Scientist: The target is an antitoxin Xre/MbcA/ParS-like toxin-binding domain-containing protein from Gammaproteobacteria: MMGLREKMLSDSGMPGLQPRVEEIAQTLCEWTGSEDQAYQWYVEHPIASLWNKTAEQLVQEKDLVLVLDFLRSSDQLAQH

The starting nanobody, numbered sequentially along its chain, is: QVQLQESGGGLVQPGGSLRLSCTASESTISPYSVGWYRQISGKERELVARIAALGAGTDYSDSVKGRFTITRDNTKNTVYLQMNSLKRGDTAVYYCNAILSTVFSDREIWGQGTQVTVSS

Co-folded model of the target and the binder:
């Protein structure tokens, strides 16, 4: 079974994104509660403010940084 | 709560221009992705243009590409739709829509709409 980090790296098609992938994975695991729930969110959850694309779709479209920006923005809005 | 008010609609001749404004009150618009939708009489509401709060940019329906431009000015708490080369088929009620998403929740807010009528 492919883990979330391996899946994201594969979807991006680019080496060298490991620190960003790690930040995304840790953030999703923290907020969803588990690696399995983070994986499910990554592949299935449409992000309404990003035109109902999933994080998986965004990463496949070369927009991994946008996924990271979304999570950082969510943290600011949820935590403060 | 954020509240949205559209303005700038009216009667205009074919080929003319209008600028619609969507101004937020009670809170800032800056974290919201904003869209303009329109409802042509007897049809479902359809996307016209949208602009993301984040770096996803803008998106336009094929029917308005090259004629309409969406911009945001967070210092005025306003999103604009510049409508050029207007056609009779652009006659509709135009609605502003704002979406704020987090990992767990979405908030969606609609304005009340502004009428655009293209007629000679």
């Amino acid at each position: 079974m492919m883990g979330l980090r391996e899946k994201m790296l594969s979807d991006s098609g680019m080496p060298g994104l490991q620190p960003r992938v790690e930040e995304i994975a840790q953030t999703l695991c923290e907020w969803t509660g588990s690696e399995d729930q983070a994986y499910q969110w990554y592949v299935e959850h449409p992000i309404a403010s990003l035109w109902n694309k999933t994080a998986e779709q965004l990463v496949q479209e070369k927009d991994l940084v946008l996924v990271l920006d979304f999570l950082r923005s969510s943290d600011q809005l949820a935590q403060h | 709560q954020v509240q949205l008010q559209e303005s700038g609609g009216g009667l205009v001749q074919p080929g003319g221009s209008l600028r619609l404004s969507c101004t937020a009150s009670e809170s800032t618009i800056s974290p919201y992705s904003v869209g303009w939708y329109r409802q042509i009489s007897g049809k479902e509401r359809e996307l016209v243009a949208r602009i993301a709060a984040l770096g996803a940019g803008t998106d336009y329906s094929d029917s308005v590409k090259g004629r309409f431009t969406i911009t945001r000015d967070n210092t005025k708490n306003t999103v604009y739709l510049q409508m050029n080369s207007l056609k009779r088929g652009d006659t509709a009620v135009y609605y502003c829509n704002a979406i704020l998403s987090t990992v767990f929740s979405d908030r969606e807010i609609w304005g009340q709409g502004t009428q655009v009528t293209v007629s000679s």

Colleague: All structures and outcomes here are computed, with the predicted interface judged in place of any measurement.

Scientist: What does S33D do in the binder's CDR1?

Colleague: Predicted binding is far weaker, so the starting design stays the reference. S33 rests against the target's S49 and hydrogen-bonds to its backbone, whereas the variant has no reliable pose. Aspartate's charge may be hard to accommodate so close to that loop.

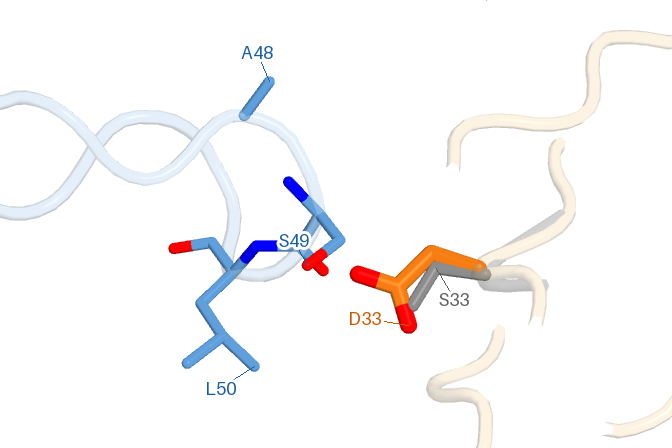
S33D is laid onto the earlier pose near target A48, S49 and L50, with the old side chain gray, the new one orange and the target blue. Throughout, dashed lines are the polar contacts of just the one model drawn; some don't hold up in repeat predictions, and the text doesn't count them.

Scientist: What about L54I in CDR2, with I99D and D106E in CDR3?

Colleague: The calculation strongly disfavors them and cannot place the variant with confidence. In the reference, L54 lies against target L66 and F70, I99 covers target A48 and S49, and D106 grazes A48. Swapping the nonpolar I99 for a charge could be costly, but the mutations cannot be judged separately.

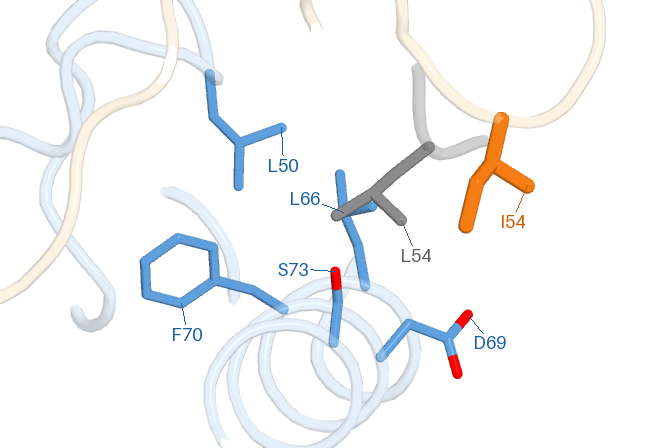
L54I is overlaid on the earlier pose beside target L66, D69 and F70.

Scientist: And T102V, in CDR3?

Colleague: Computed binding goes up sharply, making this the reference. Valine keeps threonine's contact with target S74 and adds L77, so a methyl in place of the hydroxyl seems to suit this setting. In CDR2, the backbones of A53 and A56 gain hydrogen bonds to target S49 and W51, respectively, although binder S33 loses its bond to S49. The benefit may therefore extend beyond the mutated site.

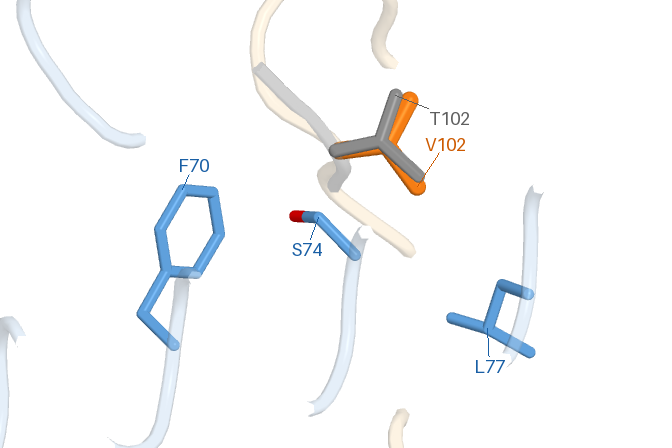
T102V is shown with target F70, S74 and L77.

Scientist: How does F104L fare in the same loop?

Colleague: It is predicted to bind better and is carried forward. Phenylalanine touches target W31, T32 and W41, while leucine keeps only W31, and binder V103 loses a backbone hydrogen bond to target H45. Those losses don't explain the gain, though a smaller nonpolar side chain may fit more comfortably.

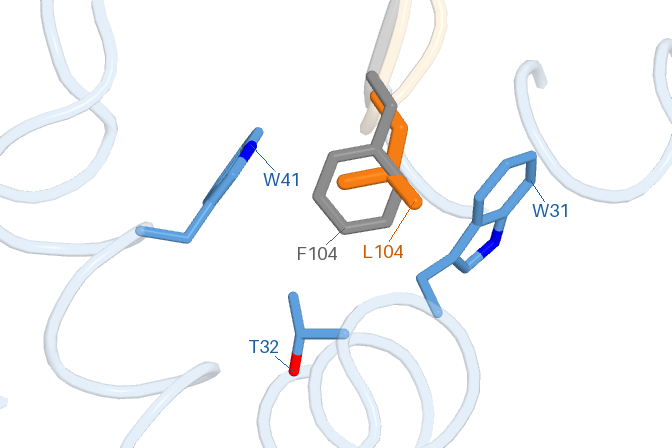
F104L is shown beside target W31, T32 and W41.

Scientist: What happens with A52G in CDR2?

Colleague: Predicted binding is weaker, and the reference stands. Alanine's methyl sits against target W51, while glycine only brushes W51 and S49. Losing that small nonpolar contact probably matters in this background.

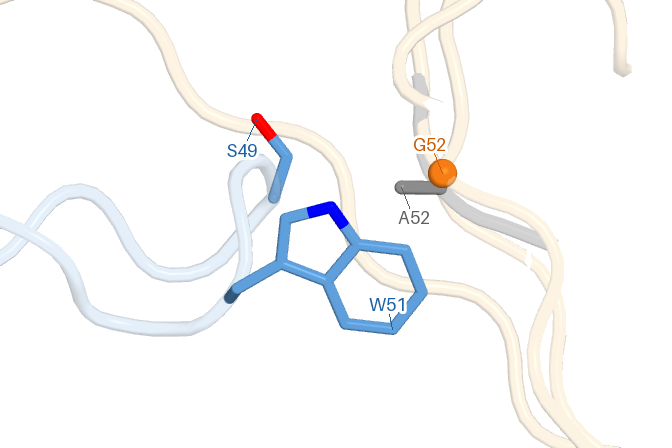
A52G is shown near target S49 and W51.

Scientist: And T28I, in CDR1?

Colleague: Computed binding is essentially unchanged, so the reference keeps T28. Neither side chain makes a lasting contact with the target, so the extra hydrophobic surface apparently goes unused.

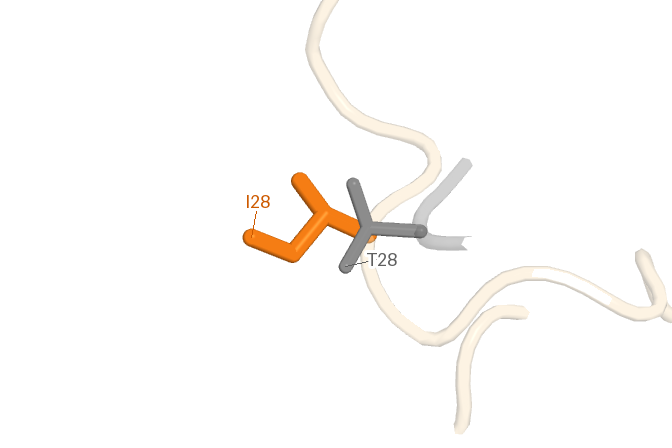
T28I is shown with no target residue close enough to draw.

Scientist: What does P31S do, further along that loop?

Colleague: The calculation rates it about level, and P31 stays. Proline leans on target L77, whereas serine just skims S73 and L77. That proline contact appears dispensable.

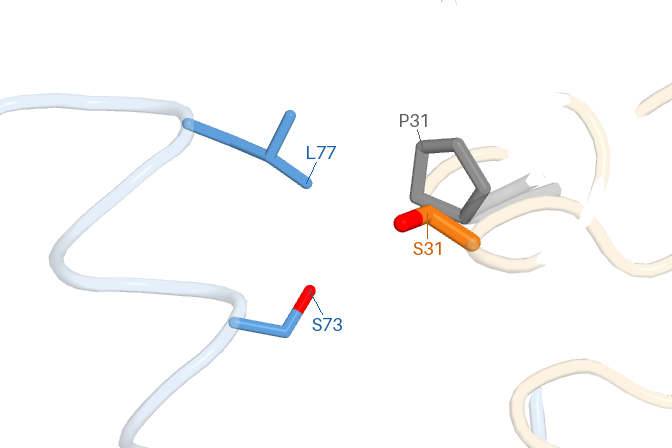
P31S is shown near target S73 and L77.

Scientist: How about A53T and L54Y in CDR2, with I99H in CDR3?

Colleague: By the model, this variant is much less likely to bind, and it is set aside. In the reference, A53 pairs backbones with target S49, L54 meets target L66, D69 and F70, and I99 covers target A48 and S49. No dependable pose emerges afterward. Bulkier or more polar side chains may disturb that fit, but none can be singled out.

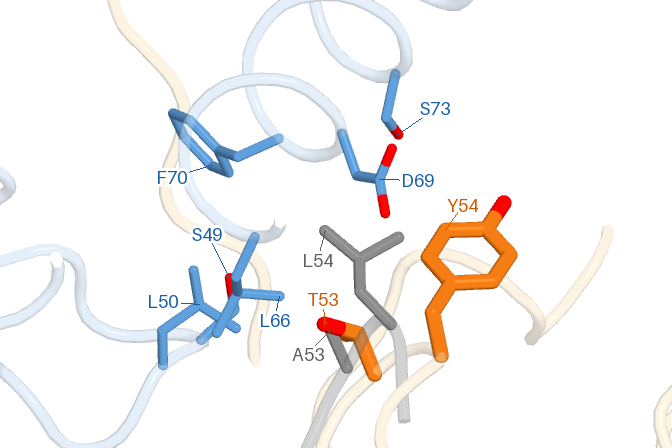
L54Y and A53T are placed on the earlier pose near target S49, L66, D69 and F70.

Scientist: What about V102P in CDR3?

Colleague: Computed binding drops steeply, so valine stays. It nestles against target W31, S74 and L77, while the proline variant's placement is uncertain. Proline restricts the backbone and removes its amide hydrogen, which could distort this stretch of the loop.

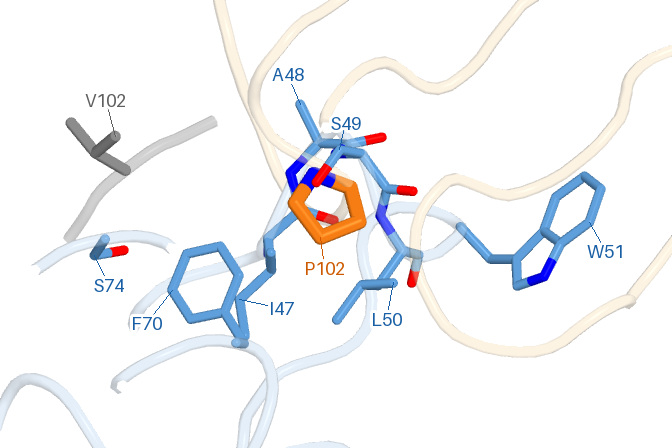
V102P is overlaid on the earlier pose near target S49, F70 and S74.

Scientist: And G57R, in CDR2?

Colleague: It is strongly disfavored by the calculation and is dropped. Glycine hardly reaches target W51. Arginine lies against it and forms a salt bridge with target D63, but also approaches the target's positively charged K53. Binder S33 regains its hydrogen bond to target S49, yet A53 loses its backbone bond there, and L54 leaves target L66 and F70. Repulsion and the disturbed loop seem to outweigh the salt bridge.

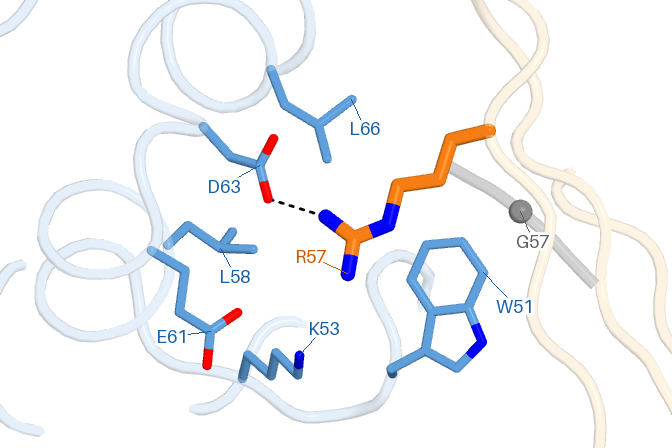
G57R is shown with target W51, K53 and D63.

Scientist: What does D59N do nearby?

Colleague: It is predicted to bind far worse, leaving the reference as it is. D59 rests against target W51, and with asparagine the model finds no convincing arrangement. The side chains are similar in size, so charge or hydrogen-bonding pattern may matter, though the contact alone doesn't show why.

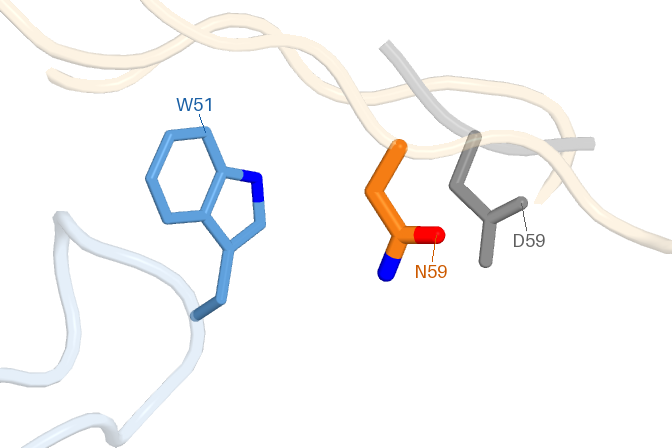
D59N is laid onto the earlier pose beside target W51.

Scientist: What if Y32L in CDR1 is combined with A52G and V102T?

Colleague: Predicted binding is stronger, and all three enter the reference. Binder position 32 has no stable target contact before or after, G52 again only brushes target S49 and W51, and T102 keeps valine's contacts with target W31, S74 and L77. Binder L54 gains target S73 and V103 gains target L28, while P31 eases off L77.

A52G alone was disfavored, and valine earlier beat threonine, so these preferences seem to depend on context. Y32L might reshape the loops indirectly, but no variant isolates it.

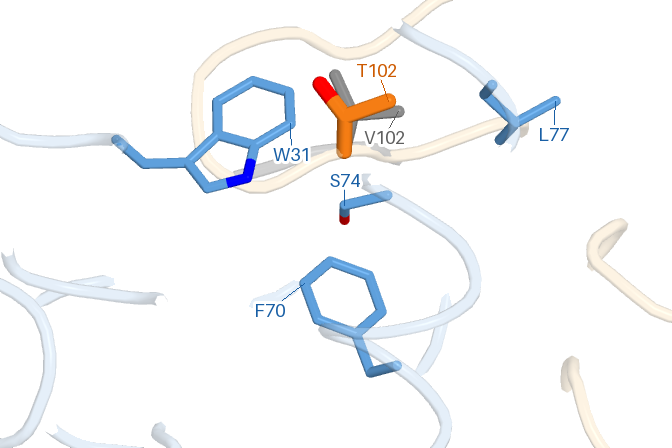
V102T is shown with target W31, F70, S74 and L77.

Scientist: How do P31H in CDR1 and L104F and E108D in CDR3 fare together?

Colleague: Computed binding goes down a long way, and none is kept. Histidine settles against target S73, which proline only skimmed. Binder position 104 still touches target W31, and 108 stays clear of the target. Despite added contacts at target A48 and S49, binder L54, T102 and V103 lose target S73, W31 and L28, respectively. Those losses may matter, but cannot be pinned on one mutation.

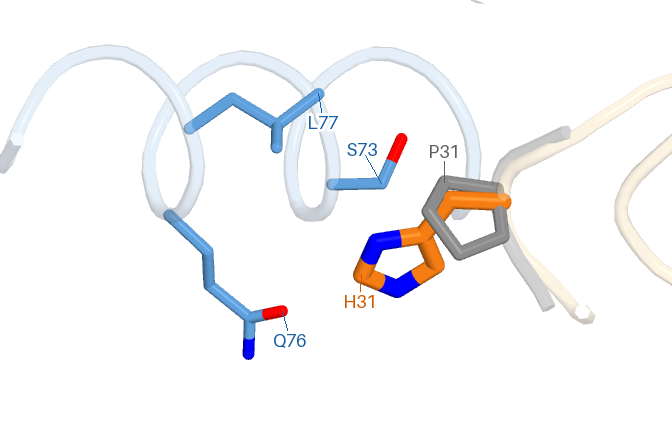
P31H is shown near target S73, Q76 and L77.

Scientist: And P31I by itself?

Colleague: The model makes it much less likely to bind, so proline remains. Proline lightly touches target S49, S73 and L77, while isoleucine only grazes S49, and the pose shifts. Binder I29 now meets target S49, L50 and D69, but R50 leaves target W51 and A53 loses its backbone bond to S49. Since serine was tolerated earlier, the trouble may be isoleucine's branched bulk more than the missing proline.

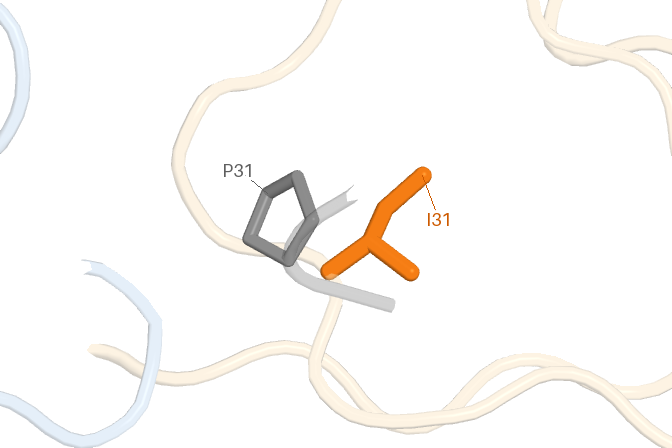
P31I is shown with the old binder laid onto the new pose and no target residue close enough to draw.

Scientist: What about I99L, L100V and V103F, all in CDR3?

Colleague: Predicted binding is much weaker, and the reference holds. L99 has a looser hold on target A48 and S49, while V100 still meets target L77. V103 fits against target L28, W31 and W41, with backbone hydrogen bonds to W41 and S74. Phenylalanine loses L28 and those bonds while adding target T32, and binder T102 leaves W31 and S74. The ring may be too large, though its effect is not isolated.

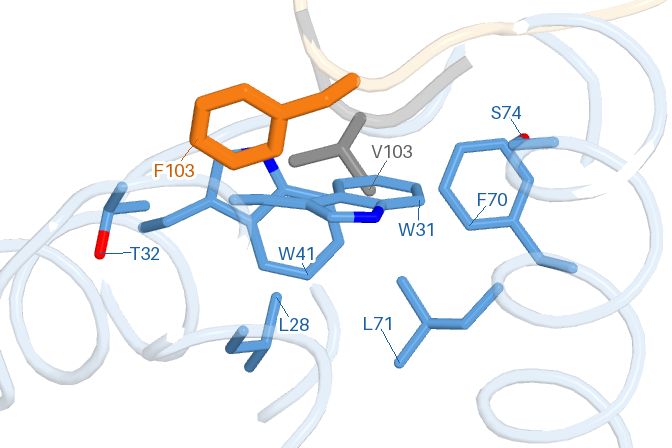
V103F is shown among target L28, W31, T32, W41 and S74.

Scientist: And L54P in CDR2, with L100K and L104V in CDR3?

Colleague: The calculation heavily disfavors this variant, which is also dropped. L54 spans target L66, D69, F70 and S73, whereas proline scarcely reaches L66. Binder A53 loses target S49, and A56 loses L66. K100 and V104 keep their contacts with target L77 and W31, respectively. That suggests a disrupted CDR2, although the other mutations may contribute.

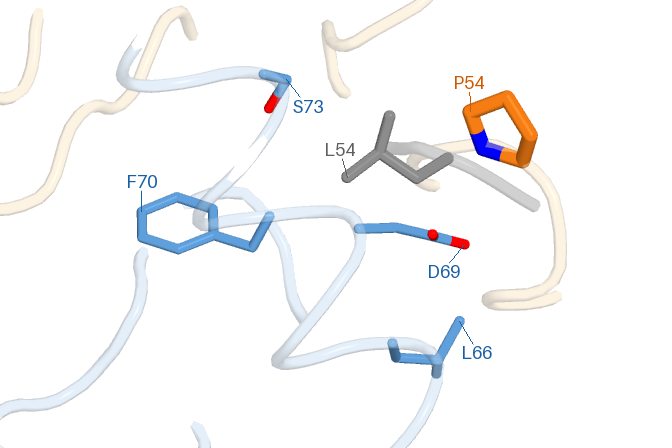
L54P is shown beside target L66, D69, F70 and S73.

Scientist: Which design is best overall?

Colleague: The one carrying Y32L, A52G and F104L, with position 102 back at threonine. It has a confidently modelled interface and is predicted to bind far better than the start: QVQLQESGGGLVQPGGSLRLSCTASESTISPLSVGWYRQISGKERELVARIGALGAGTDYSDSVKGRFTITRDNTKNTVYLQMNSLKRGDTAVYYCNAILSTVLSDREIWGQGTQVTVSS

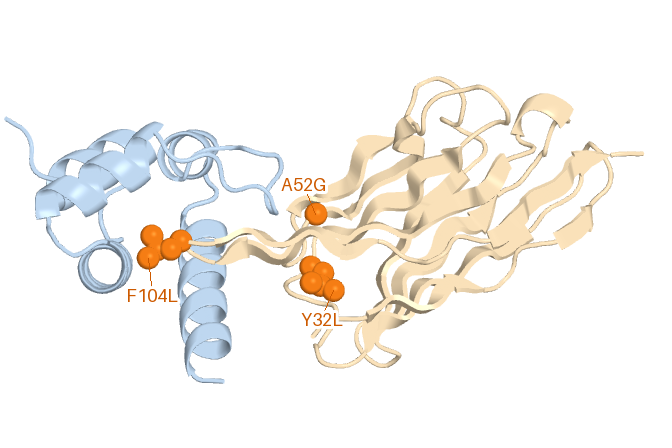
The whole final complex shows the target in pale blue, the binder in pale orange and the side chains that differ from the start as orange spheres.

Scientist: So what does this target want from a binder?

Colleague: The predictions favor a close fit around its A48 to W51 loop and the neighboring helices. At target S49, that means a small, uncharged binder S33, hydrogen bonds from S101 and the A53 backbone, and nonpolar I99 alongside. Target W51 is held by binder R50, D59 and the A56 backbone, with aspartate preferred to asparagine at 59.

On the helices, the predictions favor aliphatic side chains: binder L54 against target L66 and F70, L100 against L77, V103 against L28, W31 and W41, and L104 against W31. The support for 54, 99, 100 and 103 comes from contacts and combined mutations. Binder position 102 suits a compact, branched valine or threonine, depending on its surroundings.

The calculations argue against aspartate at binder position 33, isoleucine at 31, arginine at 57 and proline at 102. A new contact, even a salt bridge, seems a poor trade when it displaces the backbone hydrogen bonds and nonpolar contacts already in place.